# Side-chain swaps in an antibody against an Asgard SCP2 protein

The target is an SCP2 domain-containing protein from the Asgard group.

Target sequence: MTHDLLELMRERLAIGLEREATIDAIEGWERTAQLTLKEGPVYHFIVKDNTITLHEGPLDDADMRIQSDEETIRKLFLEEMSATAALFKRKLKVKGSTSDLMKLRHIF

Starting antibody Fv, numbered sequentially along each chain: VH: QVQLVQSGAEVKKPGASVKVSCKAFGYTLTDSAIHWVRQAPGQGLEWVGWIDFGEGDTRYAQKFQGRVTMTRDTSISTAYMELSRLRSDDTAVYYCARQPDPLFIAFDSWGQGTMVTVSS VL: DIQMTQSPSSVSASVGDRVTIACQASQYIDYNLNWYQQRPGKAPQLLIYAADNLQSGVPSRFSGSGSGTDFTLTINSLQPEDFATYYCQQSDDEPLTFGGGTKLEIK

Predicted starting complex, target first:
């Protein structure tokens, strides 16, 4: 059954948040990330209270800015492509402070 | 302590090919990219391309597309660059350089360089 | 392609001086700028990554600053071993490109 991308991301995020490694990685971390797709849609993530929530629309002054395309994001959430591979292939770009980006890589 | 050791100097005639090796000591390359950068005598640095050591994917600068092939052998932690149809303006020192972090494209370790001389 | 312009192309200074080297990108590259040192006959070595982050093992007299299109490498209290050529390199887009280099000569 084909999922709308937002629904897919929320479903997969919920599964990931059941993992001890993920919860350990975000403990006490409060940050925001904006995801901009080449196709046009914009989403944002809020990391707060030891969880991650996903929302539609832009977020001014997000701590991190992620750029990609729908196919890549779908593959990442379906675990059909690693974040490392997507970054090396330039299918995923991430901008932000060095410390934030290093923390982010431990989550993905 | 990371060390990249390259194969020795090569003298080639125009039209030939050269294959330069780059072997890593003291770490694994699984999550790394190996870039190749050349420097003609007395000139600056020119990026040739990279290979993702884990999955073997490659990207080449457009000017080398069709003449360069980058490969790797994960069992011996070695990357290779082969440049074909050599001409005199390919004369340069060829460096391999490691990108250890997919988020930051910076080269934290460099091989000692391999001089490739193309002359009649 | 993103063109990287370094200035000056060469500089002569005395031990103990403060030296600055400028690098300008032809388009916005955020913080995606690295600095390398190349001593004569040697491979380049990473000094600074992501504009202002000092690489492990690099002396604290080196620092980087800037964002967007304008970047600076600063060497405080110049030492004799700092005689080298310095390159900036952008990592925002392929092909990865280097500045033309700045040769630092010690008086």
């Amino acid at each position: 059954m084909t999922h709308d991308l937002l629904e897919l991301m929320r479903e997969r995020l919920a599964i990931g948040l059941e993992r001890e490694a993920t919860i350990d990685a975000i403990e006490g971390w409060e940050r925001t990330a904006q995801l901009t797709l080449k196709e046009g849609p914009v989403y944002h993530f809020i990391v707060k209270d030891n969880t991650i929530t996903l929302h539609e629309g832009p977020l001014d002054d997000a701590d991190m800015r992620i750029q990609s395309d729908e196919e890549t994001i779908r593959k990442l959430f379906l675990e059909e492509m690693s974040a490392t591979a997507a970054l090396f292939k330039r299918k995923l770009k991430v901008k932000g402070s060095t410390s934030d980006l290093m923390k982010l890589r431990h989550i993905f | 302590q990371v060390q990249l050791v390259q194969s020795g100097a090569e003298v080639k005639k125009p039209g030939a090919s050269v294959k330069v090796s780059c072997k890593a000591f003291g770490y694994t390359l699984t999550d790394s990219a190996i870039h190749w950068v050349r420097q003609a005598p007395g000139q600056g640095l020119e990026w040739v391309g990279w290979i993702d050591f884990g999955e073997g994917d490659t990207r080449y600068a457009q000017k080398f597309q069709g003449r360069v092939t980058m490969t790797r052998d994960t069992s011996i932690s070695t990357a290779y660059m082969e440049l074909s149809r050599l001409r005199s303006d390919d004369t340069a020192v060829y460096y391999c350089a490691r990108q250890p972090d997919p988020l930051f494209i910076a080269f934290d370790s460099w091989g000692q360089g391999t001089m490739v001389t193309v002359s009649s | 392609d993103i063109q990287m312009t370094q200035s000056p192309s060469s500089v002569s200074a005395s031990v103990g001086d403060r030296v600055t080297i400028a690098c300008q990108a032809s388009q916005y590259i955020d913080y995606n700028l690295n600095w390398y040192q190349q001593r004569p006959g040697k491979a380049p070595q990473l000094l600074i990554y992501a504009a202002d982050n000092l690489q492990s093992g690099v002396p604290s007299r080196f620092s980087g600053s800037g964002s967007g299109t304008d970047f600076t490498l600063t060497i405080n209290s110049l030492q004799p071993e700092d005689f080298a050529t310095y390159y900036c390199q952008q990592s925002d887009d392929e092909p990865l490109t280097f500045g033309g280099g700045t040769k630092l000569e010690i008086k």

Every structure and binding outcome here is a computed prediction, untested by experiment.

## Step 1: VH D57E

Q: VH Asp57 sits in CDR-H2, with unknown contacts because the starting design cannot be placed reliably on the target. Does binding survive D57E intact?

A: No, it is predicted to weaken. The swap keeps the charge and lengthens the side chain, but the pose remains too uncertain to explain the loss.

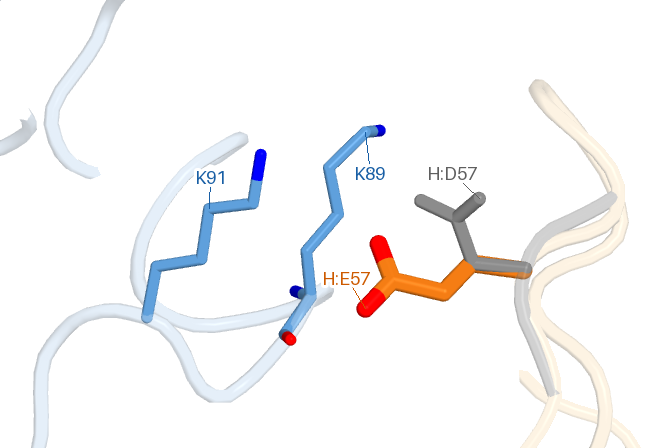
VH D57E near target Lys89 and Lys91, with the old binder overlaid on the new pose, the old side chain gray, the new one orange and target residues blue. Only one of the repeated predictions is pictured each time, with dashes for its possible hydrogen bonds; a bond that most other predictions lack is treated as absent in the text.

## Step 2: VH L103I/F104Y

Q: VH Leu103 and Phe104 are hydrophobic neighbors in CDR-H3, also without established partners. What is the expected effect of L103I/F104Y?

A: It is expected to diminish binding, so the starting design remains the incumbent. With two swaps and no dependable pose, this step alone cannot assign blame.

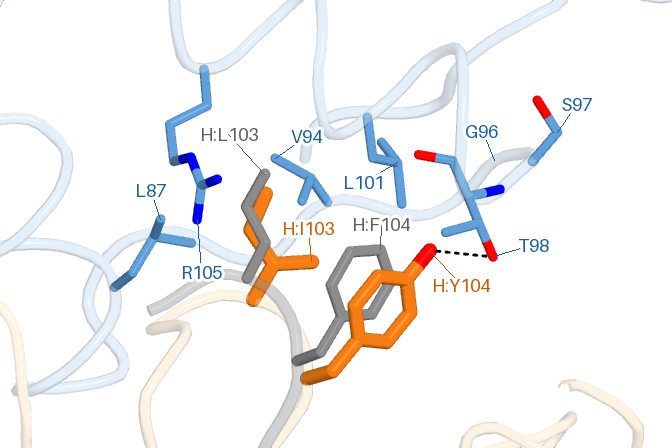
VH L103I/F104Y with target Leu87, Val94, Thr98, Leu101 and Arg105.

## Step 3: VH L103E

Q: Good or bad for binding: L103E, which gives VH position 103 a negative charge?

A: Bad, by prediction. The model again offers no trustworthy contacts, though burying a charge would be costly if this position faces a nonpolar surface.

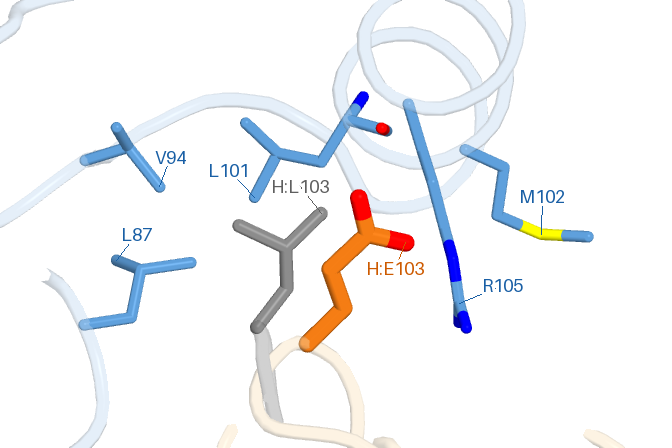
VH L103E with target Leu87, Val94, Leu101, Met102 and Arg105.

## Step 4: VH L103I

Q: Assume L103I is introduced alone, moving the branch in this VH side chain closer to the backbone. Is binding predicted to drop?

A: No, it's predicted to rise, and this variant becomes the incumbent. A credible pose emerges, with VH Ile103 nestled against target Leu87, Val94, Leu101 and Arg105. Isoleucine's shape probably fits this largely hydrophobic patch better. The result also implicates F104Y in step 2.

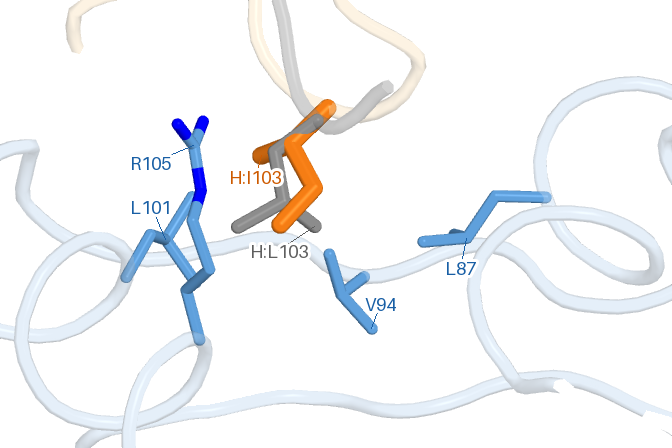
VH L103I with target Leu87, Val94, Leu101 and Arg105.

## Step 5: VH R59H/VL Y49T

Q: VH Arg59 in CDR-H2 grazes target Arg90, and VL Tyr49 in the framework brushes target Met102. Does the R59H/Y49T variant hold on more tightly?

A: Seemingly not; its predicted grip loosens sharply, and the pose becomes uncertain. Such light contacts hardly explain so large a loss, and either swap could be responsible.

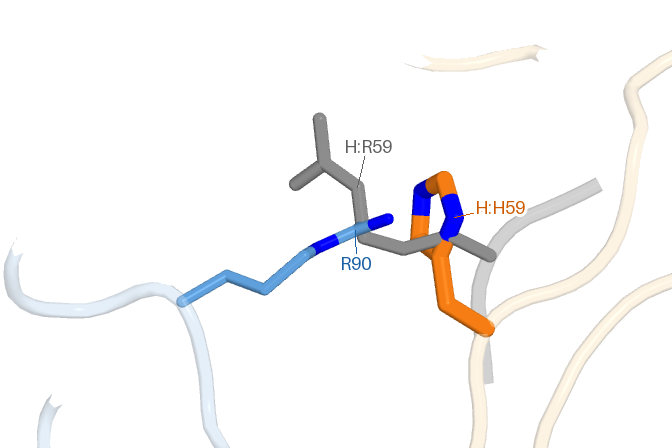
VH R59H beside target Arg90.

## Step 6: VH A33L

Q: VH Ala33 in CDR-H1 rests against target Phe88. Would one anticipate weaker binding with A33L?

A: No; better binding is predicted, and the swap is kept. VH Leu33 meets the same ring, and its larger hydrocarbon side chain plausibly covers more of it. Elsewhere, VL Glu94 settles against target Arg90.

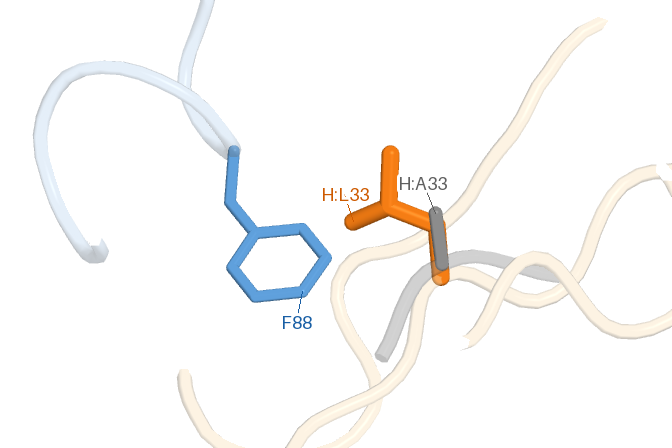
VH A33L beside target Phe88.

## Step 7: VH D52E/VL N32D

Q: VH Asp52 in CDR-H2 skims target Phe88, while VL Asn32 in CDR-L1 just reaches target Lys95. Does binding survive D52E/N32D intact?

A: Yes, and it is predicted to improve, so both swaps carry forward. VL Asp32 forms a salt bridge with target Lys95, whereas VH Glu52 only brushes target Phe88 and Lys89. The new charge pair may help, but neither swap is tested alone.

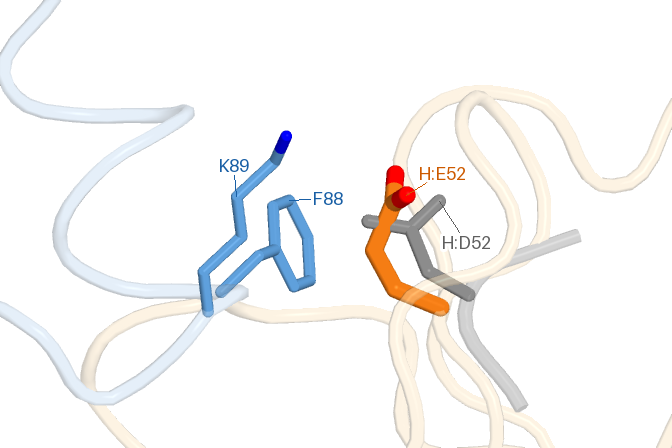
VH D52E near target Phe88 and Lys89.

## Step 8: VH E52D/I103L

Q: VH Glu52 lightly touches target Phe88 and Lys89, and VH Ile103 lies against target Leu87, Val94, Leu101 and Arg105. In short, what should E52D/I103L do?

A: It is expected to diminish binding greatly, and the incumbent stays. VH Leu103 loses target Val94 and Leu101, and VH Asp52 only grazes target Lys89. VH Arg59 gains a hydrogen bond to that lysine's backbone, but VH Trp50 and Gln99 release target Arg90, and VL Tyr31 leaves target Ser97. Poorer packing by leucine would agree with step 4, though both swaps may contribute.

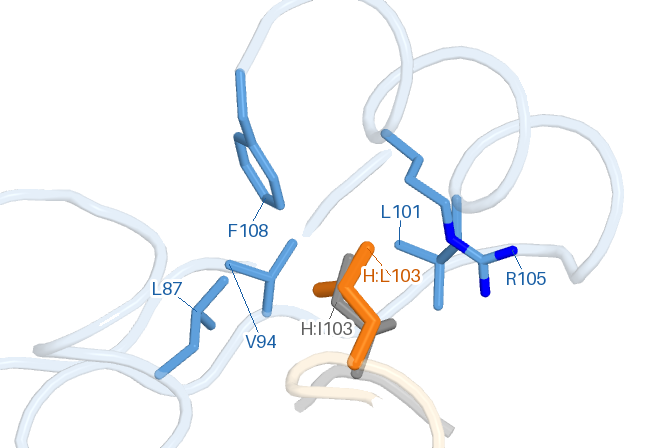
VH I103L with target Leu87, Val94, Leu101, Arg105 and Phe108.

## Step 9: VH E52D/E55D

Q: In CDR-H2, VH Glu52 skims target Phe88 and Lys89, while VH Glu55 forms a salt bridge with that lysine. Good or bad for binding: E52D/E55D?

A: Good, by prediction, making this the incumbent. Both aspartates form salt bridges with target Lys89, and VH Arg59 hydrogen-bonds to its backbone. Target Arg90 trades contacts with VH Trp50 and Gln99 for hydrogen bonds to the backbone of VL Ser91 and Asp92, while VL Tyr31 leaves target Gly96.

The shorter acids may fit around the lysine better as a pair. Since E52D also appears in step 8, its value probably depends on context.

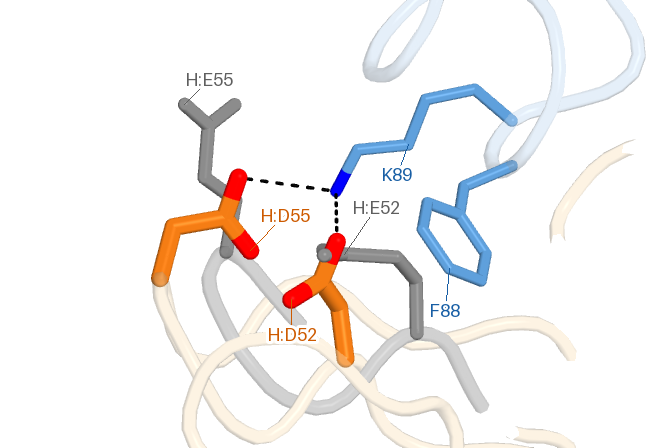
VH E52D/E55D near target Phe88 and Lys89.

## Step 10: VH F104L

Q: VH Phe104 lies against Thr98, Leu101 and Met102 on a helical part of the target. Assume F104L is introduced. Is binding predicted to drop?

A: Yes, it's predicted to drop. Leucine reaches the same residues, so no lost partner explains it. With tyrosine also disfavored, the site seems to prefer a broad ring without a hydroxyl.

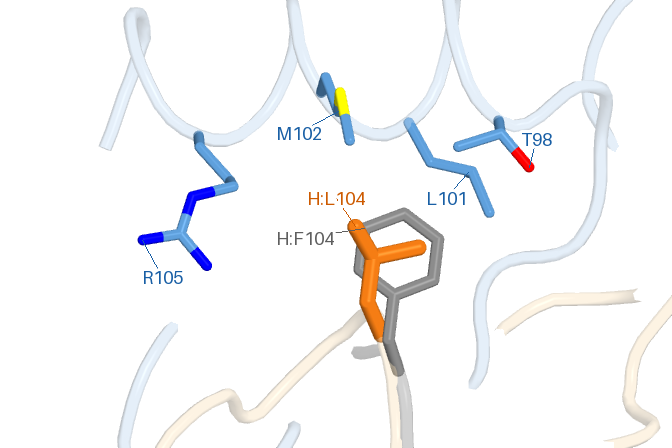
VH F104L with target Thr98, Leu101, Met102 and Arg105.

## Step 11: VH W50L/VL E94Y

Q: VH Trp50 in CDR-H2 leans on target Lys89, and VL Glu94 in CDR-L3 on target Arg90. Does the W50L/E94Y variant hold on more tightly?

A: Seemingly not; its modelled grip loosens. VL Tyr94 still meets target Arg90, joined by VH Ile105, but VH Leu50 makes no lasting contact. The hydrogen bonds from VH Arg59 and VL Ser91 also disappear. Either swap could have unsettled that network.

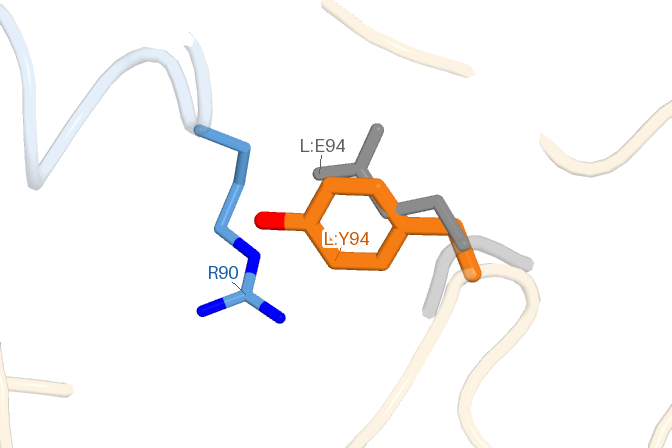
VL E94Y beside target Arg90.

## Step 12: VH D101F

Q: VH Asp101 in CDR-H3 forms a salt bridge with target Arg105. Would one anticipate D101F binding less well than the incumbent?

A: Yes, much weaker binding is predicted, and the antibody can no longer be placed with confidence. Phenylalanine cannot replace the charge pair, which likely helps anchor the loop.

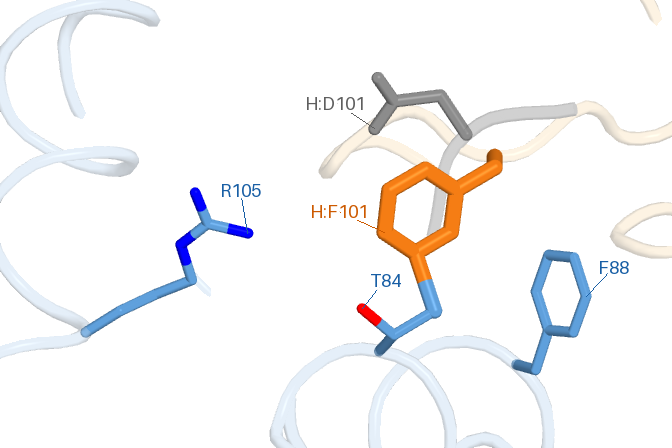
VH D101F with target Thr84, Phe88 and Arg105.

## Step 13: VH Q99N/P100A

Q: VH Gln99 and Pro100 in CDR-H3 make only glancing contact with target Phe88. Does binding survive Q99N/P100A intact?

A: No, it is predicted to weaken greatly. Both replacements still graze the ring, but VH Ile103 trades target Leu87 and Val94 for Leu104, and VL Asn53 loses its hydrogen bond to target Thr98. New packing of VH Phe104 against target Arg105 and VL Tyr31 against target Lys95 does not compensate. One or both original residues probably shape the loop.

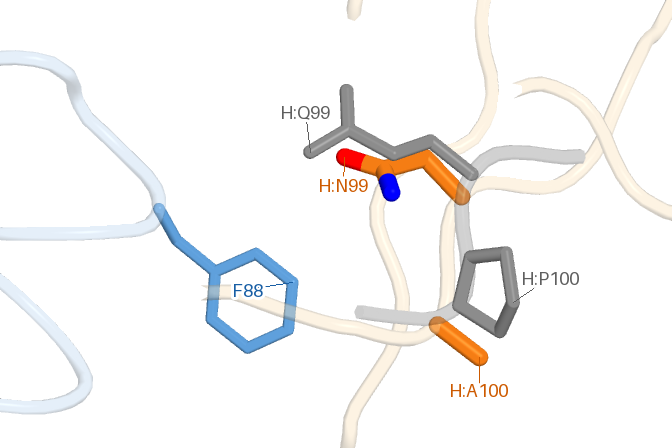
VH Q99N/P100A beside target Phe88.

## Step 14: VH R59W

Q: VH Arg59 hydrogen-bonds to the backbone of target Lys89. Briefly, what is the expected effect of R59W?

A: Binding is expected to fall steeply. VH Trp59 finds no stable partner, although VH Ile105 picks up target Arg90. The rigid ring probably cannot reproduce arginine's long, polar reach.

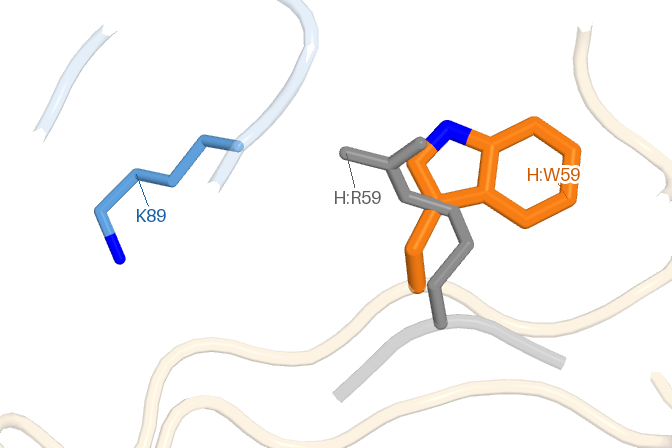
VH R59W beside target Lys89.

## Step 15: VL D30V

Q: VL Asp30 in CDR-L1 forms a salt bridge with target Arg65 and rests against target Lys95. Good or bad for binding: D30V?

A: Bad, by prediction. Valine keeps neither contact. VL Tyr31 now meets target Lys95 and VL Glu94 forms a salt bridge with target Arg90, but the lost interactions apparently matter more.

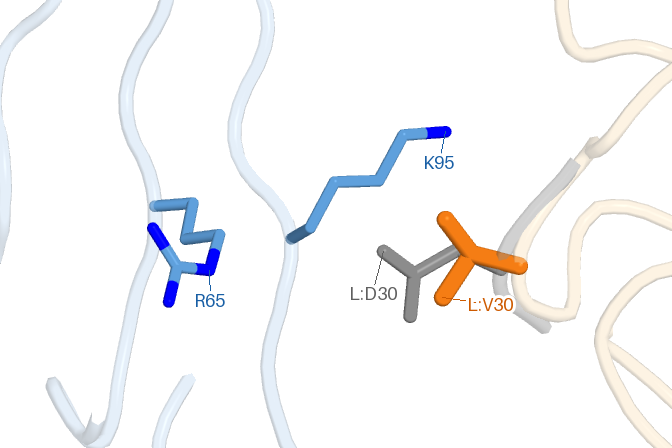
VL D30V near target Arg65 and Lys95.

## What this target wants

The best design in the series comes from step 9 and carries VH A33L/E55D/L103I and VL N32D, with VH position 52 back at aspartate. Its interface is confidently modelled, and its predicted binding is far better than the starting design's.

Final sequence: VH: QVQLVQSGAEVKKPGASVKVSCKAFGYTLTDSLIHWVRQAPGQGLEWVGWIDFGDGDTRYAQKFQGRVTMTRDTSISTAYMELSRLRSDDTAVYYCARQPDPIFIAFDSWGQGTMVTVSS VL: DIQMTQSPSSVSASVGDRVTIACQASQYIDYDLNWYQQRPGKAPQLLIYAADNLQSGVPSRFSGSGSGTDFTLTINSLQPEDFATYYCQQSDDEPLTFGGGTKLEIK

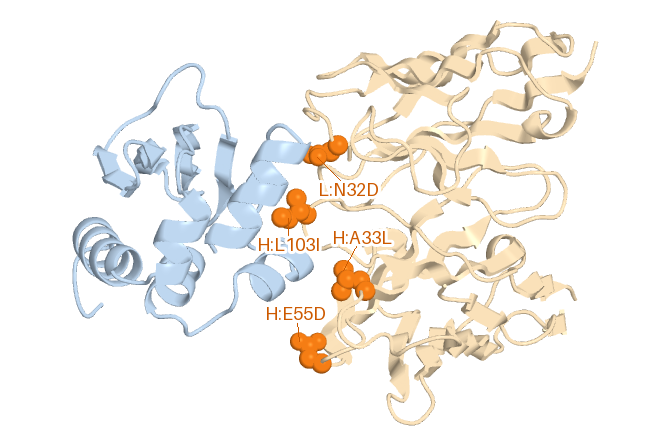
The final complex, with the target pale blue, the binder pale orange and side chains that differ from the start shown as orange spheres.

The predictions favor closely fitted hydrophobic side chains on the target's largely helical nonpolar patch. That means leucine at VH 33 against target Phe88, isoleucine at VH 103 against target Leu87, Val94 and Leu101, and phenylalanine at VH 104 against target Thr98, Leu101 and Met102.

Around that patch, they favor acids facing the target's positive charges. VH Asp52, Asp55 and Asp57 surround target Lys89, supported by VH Trp50 and Arg59, while VH Asp101 pairs with target Arg105. Along the target's strands, VL Asp30, Asp92 and Asp93 pair with target Arg65, Lys95 and Lys93, respectively.

They disfavor replacing VH Asp101 or VL Asp30 with hydrophobic residues, putting tryptophan at VH 59, and changing VH Gln99 and Pro100 together. Charge at VH 103 is also best avoided, and even close relatives, such as leucine there or tyrosine at VH 104, are predicted to weaken binding.